The binder covered a mostly helical face of an IS3 family transposase from Piscirickettsia salmonis, a surface where aromatic and other nonpolar side chains lie among basic ones, bordered by loops. The target sequence may represent a single domain of the protein.

Target: MCRIGRSVYRYQPKKQVADTKIKKVLTDLAKVHHRWGFDKMMAKIKQNYAWNHKRVYRVYCELVNPP

Starting design, a 94-residue minibinder: SEAELEMIIIMKEIAESLLSFAEKMIKEAKSKKNISKKTKKKIKDLEKVVKKIKKKIKKAKSLKELRKLMRELMSAIGDIMAVDDLAEAEAANS

Backbone model:
């Protein structure tokens, strides 16, 4: 699959960069663990990251029920 | 369509996981001591909201209806998390 074209990089606030990383981690977990709900994903995330669970939950909701 | 039915099944599985998470948080919040009557009432009201949403999700027959109910459930969980913070602060100050 070809890469979709060259992106123009913009400075992003630190919070937005963290949300992007949270999204990638959740997506990667969902690929391996198809039947995990939020509580199991958060338990795994806590092993490697100090992200607040409410922040992770907000990103999770955007992934599973996008507008 | 067959695609819509498949998406409904997937969304109901996600909803069940979110309902389990909500019910767990409510149970933990109800077990806290030294919580104001106002906060206890809010926890009970949110429990009723979650129970009502659960029944509606089981009966949902369209993806449009289910997406709306999922937004309501996610909002309720956000409110539960806020009430849990309040309950924790009240318990710590007792």
């Amino acid at each position: 699959m070809c890469r979709i074209g060259r992106s123009v990089y913009r400075y992003q606030p630190k919070k937005q960069v963290a949300d992007t990383k949270i999204k990638k981690v959740l997506t990667d977990l969902a690929k391996v663990h198809h039947r995990w709900g939020f509580d199991k994903m958060m338990a795994k995330i806590k092993q490697n990251y100090a992200w607040n669970h409410k922040r992770v939950y907000r990103v999770y909701c955007e992934l599973v029920n996008p507008p | 369509s067959e695609a819509e039915l498949e998406m409904i099944i997937i969304m109901k599985e996600i909803a069940e996981s979110l309902l389990s998470f909500a019910e767990k948080m409510i149970k933990e919040a109800k077990s806290k001591k030294n919580i104001s009557k106002k906060t206890k009432k809010k926890i009970k009201d949110l429990e009723k909201v979650v129970k009502k949403i659960k029944k509606k999700i089981k009966k949902a027959k369209s993806l449009k209806e289910l997406r709306k109910l999922m937004r309501e459930l996610m909002s309720a969980i956000g409110d539960i998390m806020a009430v849990d913070d309040l309950a924790e602060a009240e318990a710590a100050n007792s």

Nothing here was measured at the bench; the structures and all effects on binding were computed predictions.

At the start, two binder helices met the target. From helix 1, I14 rested on target V64, L18 on Y57, and F21 on both F38 and Y57. From helix 3, M74 lay against target C61 and N65, I77 against Y57, and M81 against K54 and Y57, while D85 formed a salt bridge with K54. Each trial was built on the best design so far, called the reference, and compared with it.

## Trial 1: I14V+R71F

Binder I14 sat on target V64, and R71 in helix 3 grazed the target's last residues, N65, P66 and P67. With I14V+R71F, the predicted grip on the target loosened, and the starting design remained the reference. The variant could not be placed reliably, so there were no new contacts to read. Either the shorter side chain at 14 or the exchange of a charge for a ring at 71 could have been responsible.

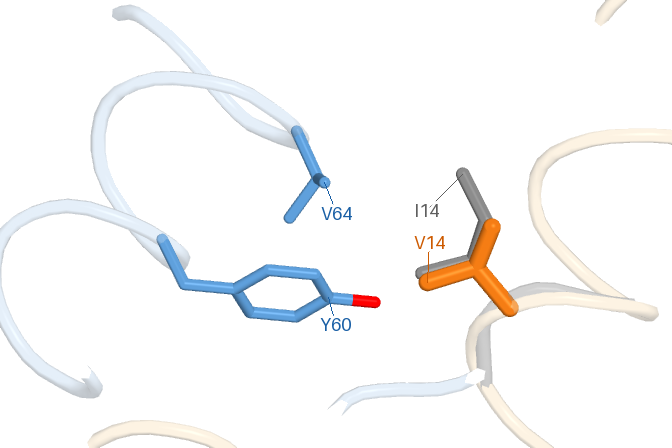
I14V beside target Y60 and V64, with the old side chain in gray, the new one in orange and target residues in blue. These views use one predicted model apiece and draw its polar contacts as dashes; the text follows the consensus of the predictions, so the two can differ.

## Trial 2: M11L+R67L

Both binder residues were peripheral, M11 brushing target V64 and N65, and R67 brushing N65 and P66. Against the reference, M11L+R67L came out about equivalent in predicted binding and was not kept. Neither leucine held a steady contact. The binder shifted, bringing its S17 against target G37 and letting S17 and S20 hydrogen-bond to D39, while L18 left target Y57 and M74 left N65. The gains and losses may simply have cancelled.

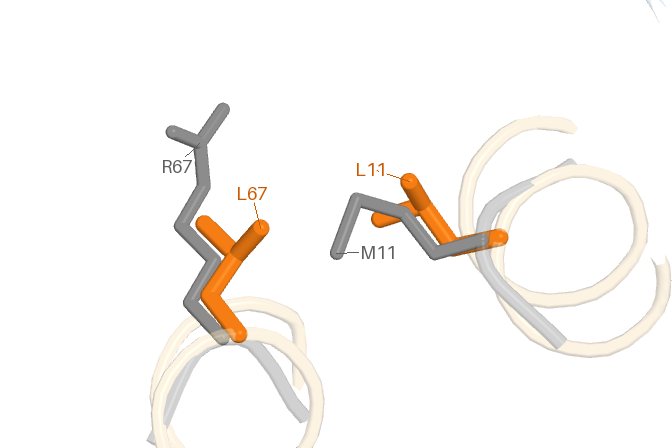
M11L+R67L, with no target residue near enough to be drawn.

## Trial 3: I14Q+M81D

These substitutions put polar groups in place of binder I14, on target V64, and binder M81, which lay against K54 and Y57 and made a backbone hydrogen bond to K54. The computed affinity fell, and the pair was dropped. No dependable pose emerged. Aspartate might look like a partner for K54, but it probably served poorly against the tyrosine ring and the lysine's hydrocarbon stem. The trial could not separate its effect from that of I14Q.

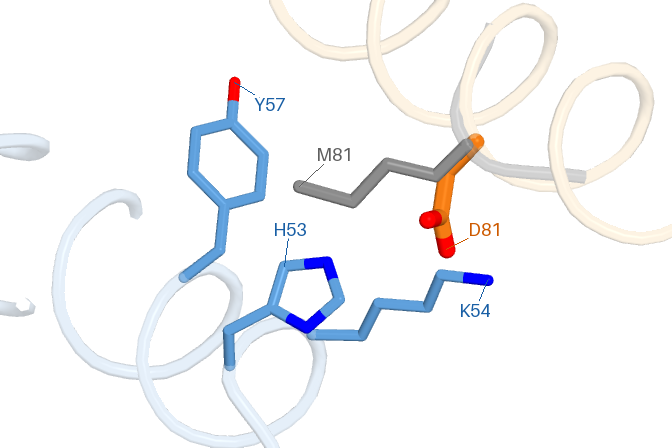
M81D with target H53, K54 and Y57.

## Trial 4: S17A

Binder S17, in helix 1, made only glancing contact with target G37 and F38. The predicted effect of S17A on binding was unfavorable, so serine stayed. The variant's placement was uncertain, but since alanine removes only the hydroxyl, a polar group seemed useful next to this stretch of target backbone.

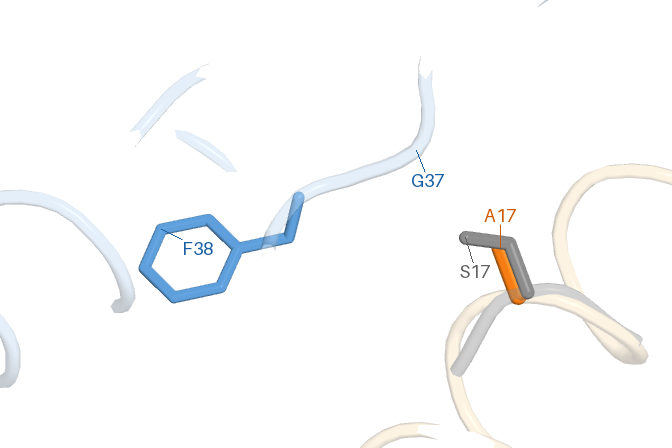
S17A with target G37 and F38.

## Trial 5: M70Y

Binder M70, in helix 3, just reached target N65. For modelled complex formation, M70Y meant a loss, and it was set aside. A rigid ring may have been harder to accommodate than flexible methionine, though without a trustworthy pose the contacts offered no explanation.

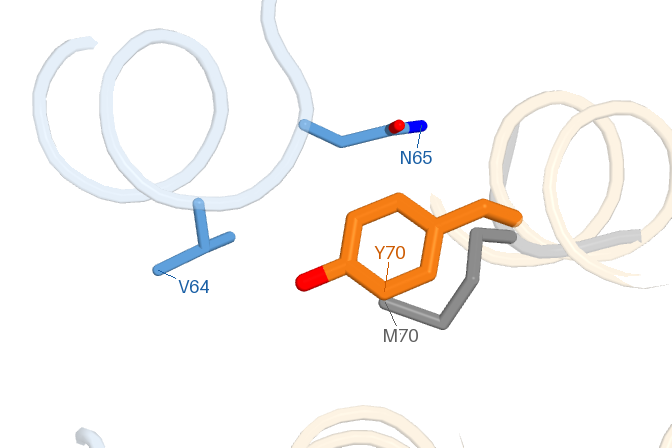
M70Y with target V64 and N65.

## Trial 6: M81S

M81S shortened the binder side chain that lay across target K54 and Y57. It impaired predicted binding, and the starting design again stood. The complex had no well-defined arrangement. Serine keeps the backbone that hydrogen-bonded to K54, so the likely cost was the missing nonpolar bulk.

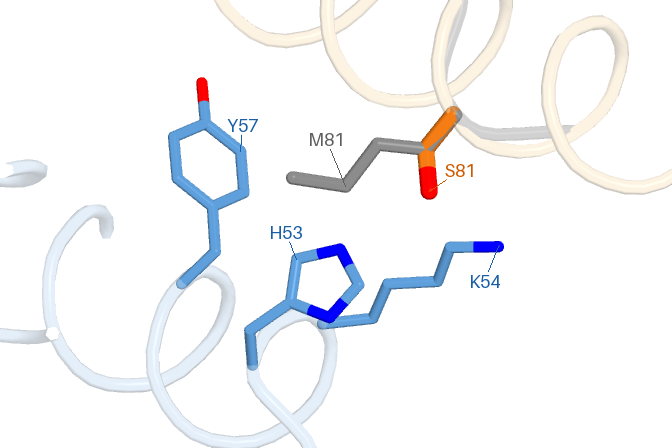
M81S with target H53, K54 and Y57.

## Trial 7: M81F

The same methionine, on target K54 and Y57, next became phenylalanine. The predicted grip tightened, and the M81F variant became the reference. F81 kept both packing partners and added target H53, although the backbone hydrogen bond to K54 was gone. Elsewhere, binder L18 reached target Y60, M74 made a backbone hydrogen bond to Y57, and F21 lost contact with Y57. Taken with the serine and aspartate variants, this suggested that the patch rewarded a broad nonpolar surface, even with a lysine in it.

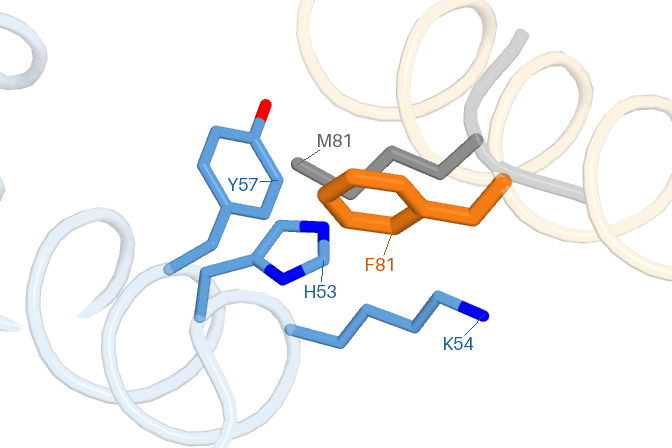
M81F with target H53, K54 and Y57.

## Trial 8: E13D+G78Q

Neither E13 in binder helix 1 nor G78 in helix 3 had a steady partner on the target. Compared with the reference, E13D+G78Q was predicted to bind better, and both substitutions were carried forward. D13 formed a salt bridge with target R35, and Q78 leaned on Y57. The shorter acid may have positioned its charge better, while glutamine supplied a side chain where there had been none. Neither could be credited alone.

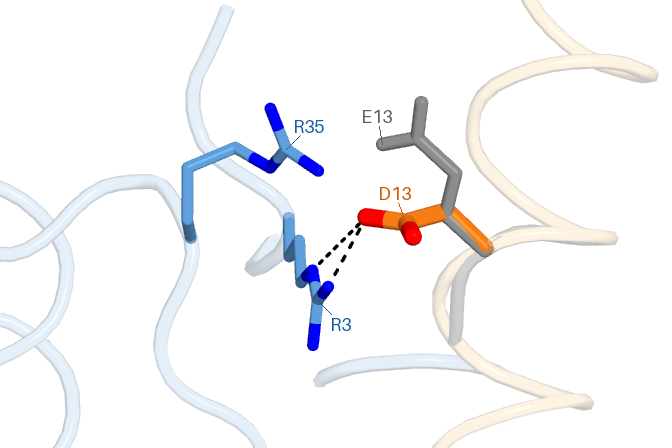
E13D with target R3 and R35.

## Trial 9: S17D

Binder S17 still only skimmed target G37 and F38. With S17D, the predicted affinity rose, giving a new reference. D17 hydrogen-bonded to the backbone of target G37, F38, D39 and K40, nestled against G37, D39 and K40, and formed a salt bridge with K40.

Here a target loop runs into a helix, whose first turn typically exposes backbone NH groups. A carboxylate is well suited to cap them, which probably outweighed the nearby negative charge of target D39 and would also fit the loss with alanine. The binder shifted as well: I10 settled on target H34 and R35, and D13 packed against R35, while I14 left target V64 and R67 gave up hydrogen bonds to N65.

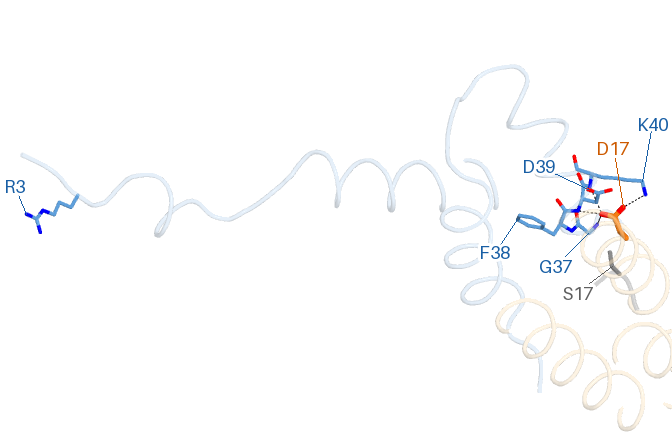
S17D with target R3, G37, F38, D39 and K40.

## Trial 10: F21L+R67Y

Binder F21 now lay against target F38, D39 and H53, whereas R67 had no lasting contact. The predicted effect of F21L+R67Y was strongly unfavorable, and the reference was unchanged. No reliable pose was found. Loss of the aromatic ring at 21 was the more obvious suspect, given its place in the interface, but a cost from tyrosine at 67 could not be excluded.

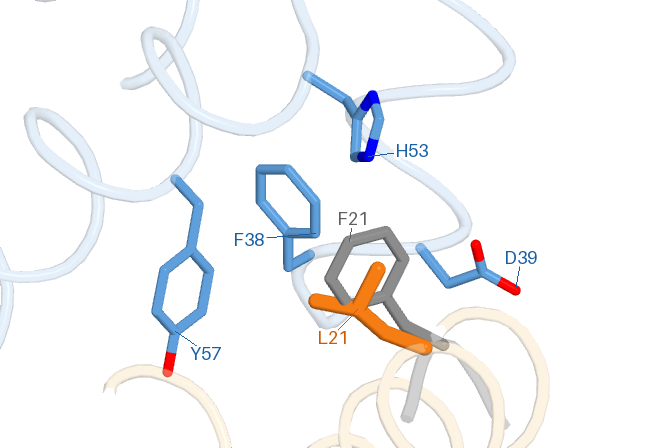
F21L with target F38, D39, H53 and Y57.

## Trial 11: R71E

R71E reversed the charge of a binder residue that had no steady target contact in this reference. The consequence for modelled binding was a large loss, and arginine was retained. E71 merely grazed target N65, so the contacts did not explain the size of the effect. One possibility was repulsion from the carboxylate that ends the modelled target chain nearby; another was a disturbed charge balance within the binder.

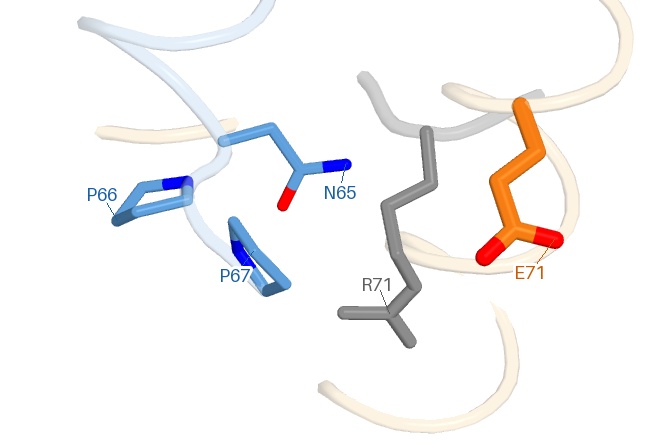
R71E with target N65, P66 and P67.

## Trial 12: I14Q

Binder I14, once on target V64, by now rested against R35. Made on its own, I14Q improved predicted binding and joined the reference. Q14 hydrogen-bonded to the backbone of target H34 and touched G37, so an amide apparently suited this loop better than a hydrocarbon did. The same substitution had been part of the losing pair in trial 3. There it came with M81D, and position 14 faced a different neighbor; either circumstance could account for the difference.

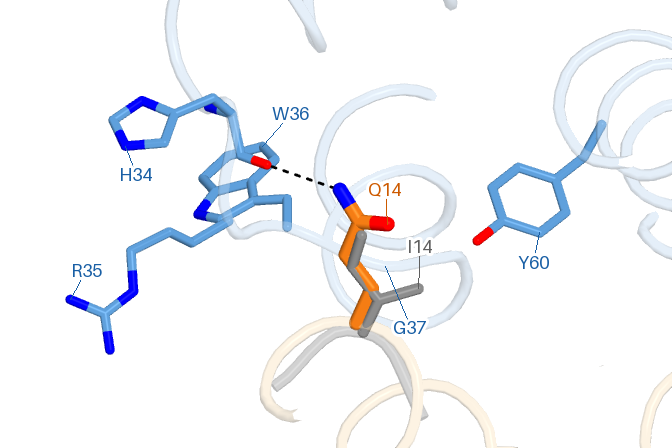
I14Q with target H34, R35, W36, G37 and Y60.

## Trial 13: R71M

In the new reference, binder R71 lay against target N65 and hydrogen-bonded to it. With R71M, the predicted grip neither tightened nor loosened appreciably, and the substitution was not adopted. M71 preserved the packing without the hydrogen bond. The positive charge therefore seemed dispensable, and the earlier trouble with glutamate more likely came from adding an acid than from removing a base.

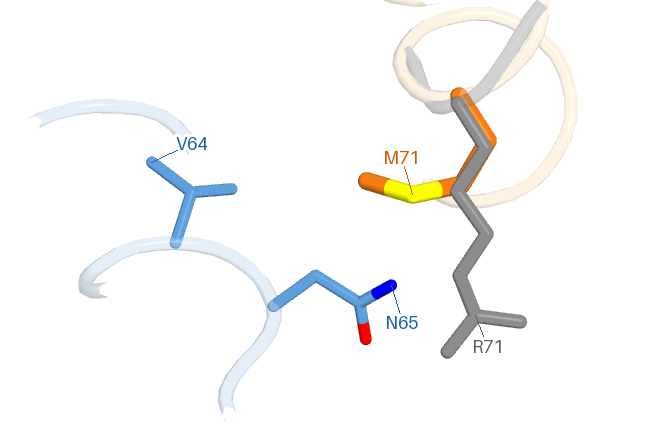
R71M with target V64 and N65.

## Trial 14: D17R+F21L

Binder D17 held the target backbone from G37 to K40 and paired with K40, while F21 covered F38, D39 and H53. Against the reference, D17R+F21L was computed to bind far worse and was discarded. R17 hydrogen-bonded instead to the backbone of target R35 and W36, close to the like charge of R35, and L21 retained only F38.

The binder slid, its I10 and D13 losing their packing on the target loop, while Q14 met target V64 and R67 bonded to N65. Arginine cannot cap backbone NH groups as aspartate does, and leucine covers less surface than phenylalanine, so both plausibly contributed. F21L had now appeared in two large losses, though never alone.

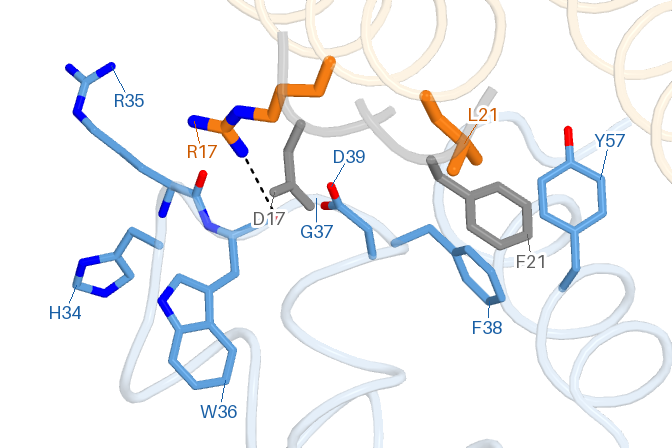
D17R+F21L with target H34 through D39 and Y57.

## Trial 15: I9E+S20N

On binder helix 1, I9 lightly touched target R35, and S20 lightly touched D39. With I9E+S20N, the expected affinity rose, and both were kept. The new side chains still only brushed the same partners. Elsewhere, binder D84 gained a salt bridge with target K54, and Q14 lost its packing on G37. An extra acid may have complemented this basic target, but the local contacts neither explained the gain nor showed which substitution mattered.

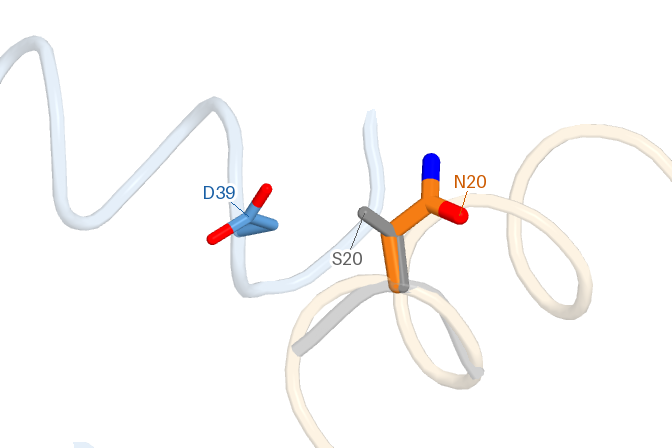
S20N with target D39.

## Trial 16: A15I

Binder A15, in helix 1, had no regular contact with the target. The predicted effect of A15I was neutral, and the reference stood. I15 found no partner either, although binder M70 picked up a contact with target Y60. Extra bulk at a position outside the interface apparently offered little.

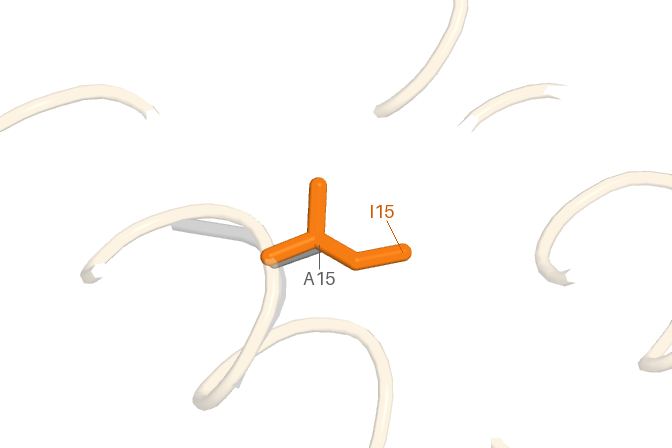
A15I, with no target residue near enough to be drawn.

## The final design and what the target favors

The best design was the one from trial 15, carrying I9E+E13D+I14Q+S17D+S20N+G78Q+M81F. It was predicted to bind far better than the starting design, and its interface was modelled with confidence.

Final design: SEAELEMIEIMKDQAEDLLNFAEKMIKEAKSKKNISKKTKKKIKDLEKVVKKIKKKIKKAKSLKELRKLMRELMSAIQDIFAVDDLAEAEAANS

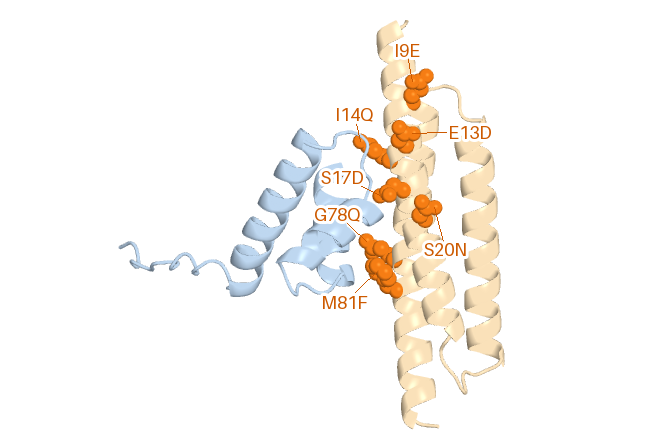
The whole final complex, with the target in pale blue, the binder in pale orange and side chains that differ from the start as orange spheres.

Along the target segment from H34 to K40, the predictions favored mainly polar and acidic partners on binder helix 1. The best-supported choices, each tested alone, were aspartate at 17 to cap the target helix and glutamine at 14 to bond to the loop backbone. Around them, binder D13 paired with target R35, K24 paired with D39, and I10 covered H34 and R35.

Across the target's helical face, they favored large nonpolar side chains, most clearly phenylalanine at binder 81 against target H53, K54 and Y57. Binder F21 on target F38 and H53, I77 on Y57, and M74 on C61 and V64 completed that surface, with the binder acids D84 and D85 meeting the charge of K54. At binder 71, beside target N65, arginine and methionine served about equally.

The predictions argued against serine at binder 81, alanine at 17, tyrosine at 70 and especially glutamate at 71. Aspartate at 81, arginine at 17 and leucine at 21 also looked worth avoiding, as did I14V+R71F, although that evidence came only from paired substitutions.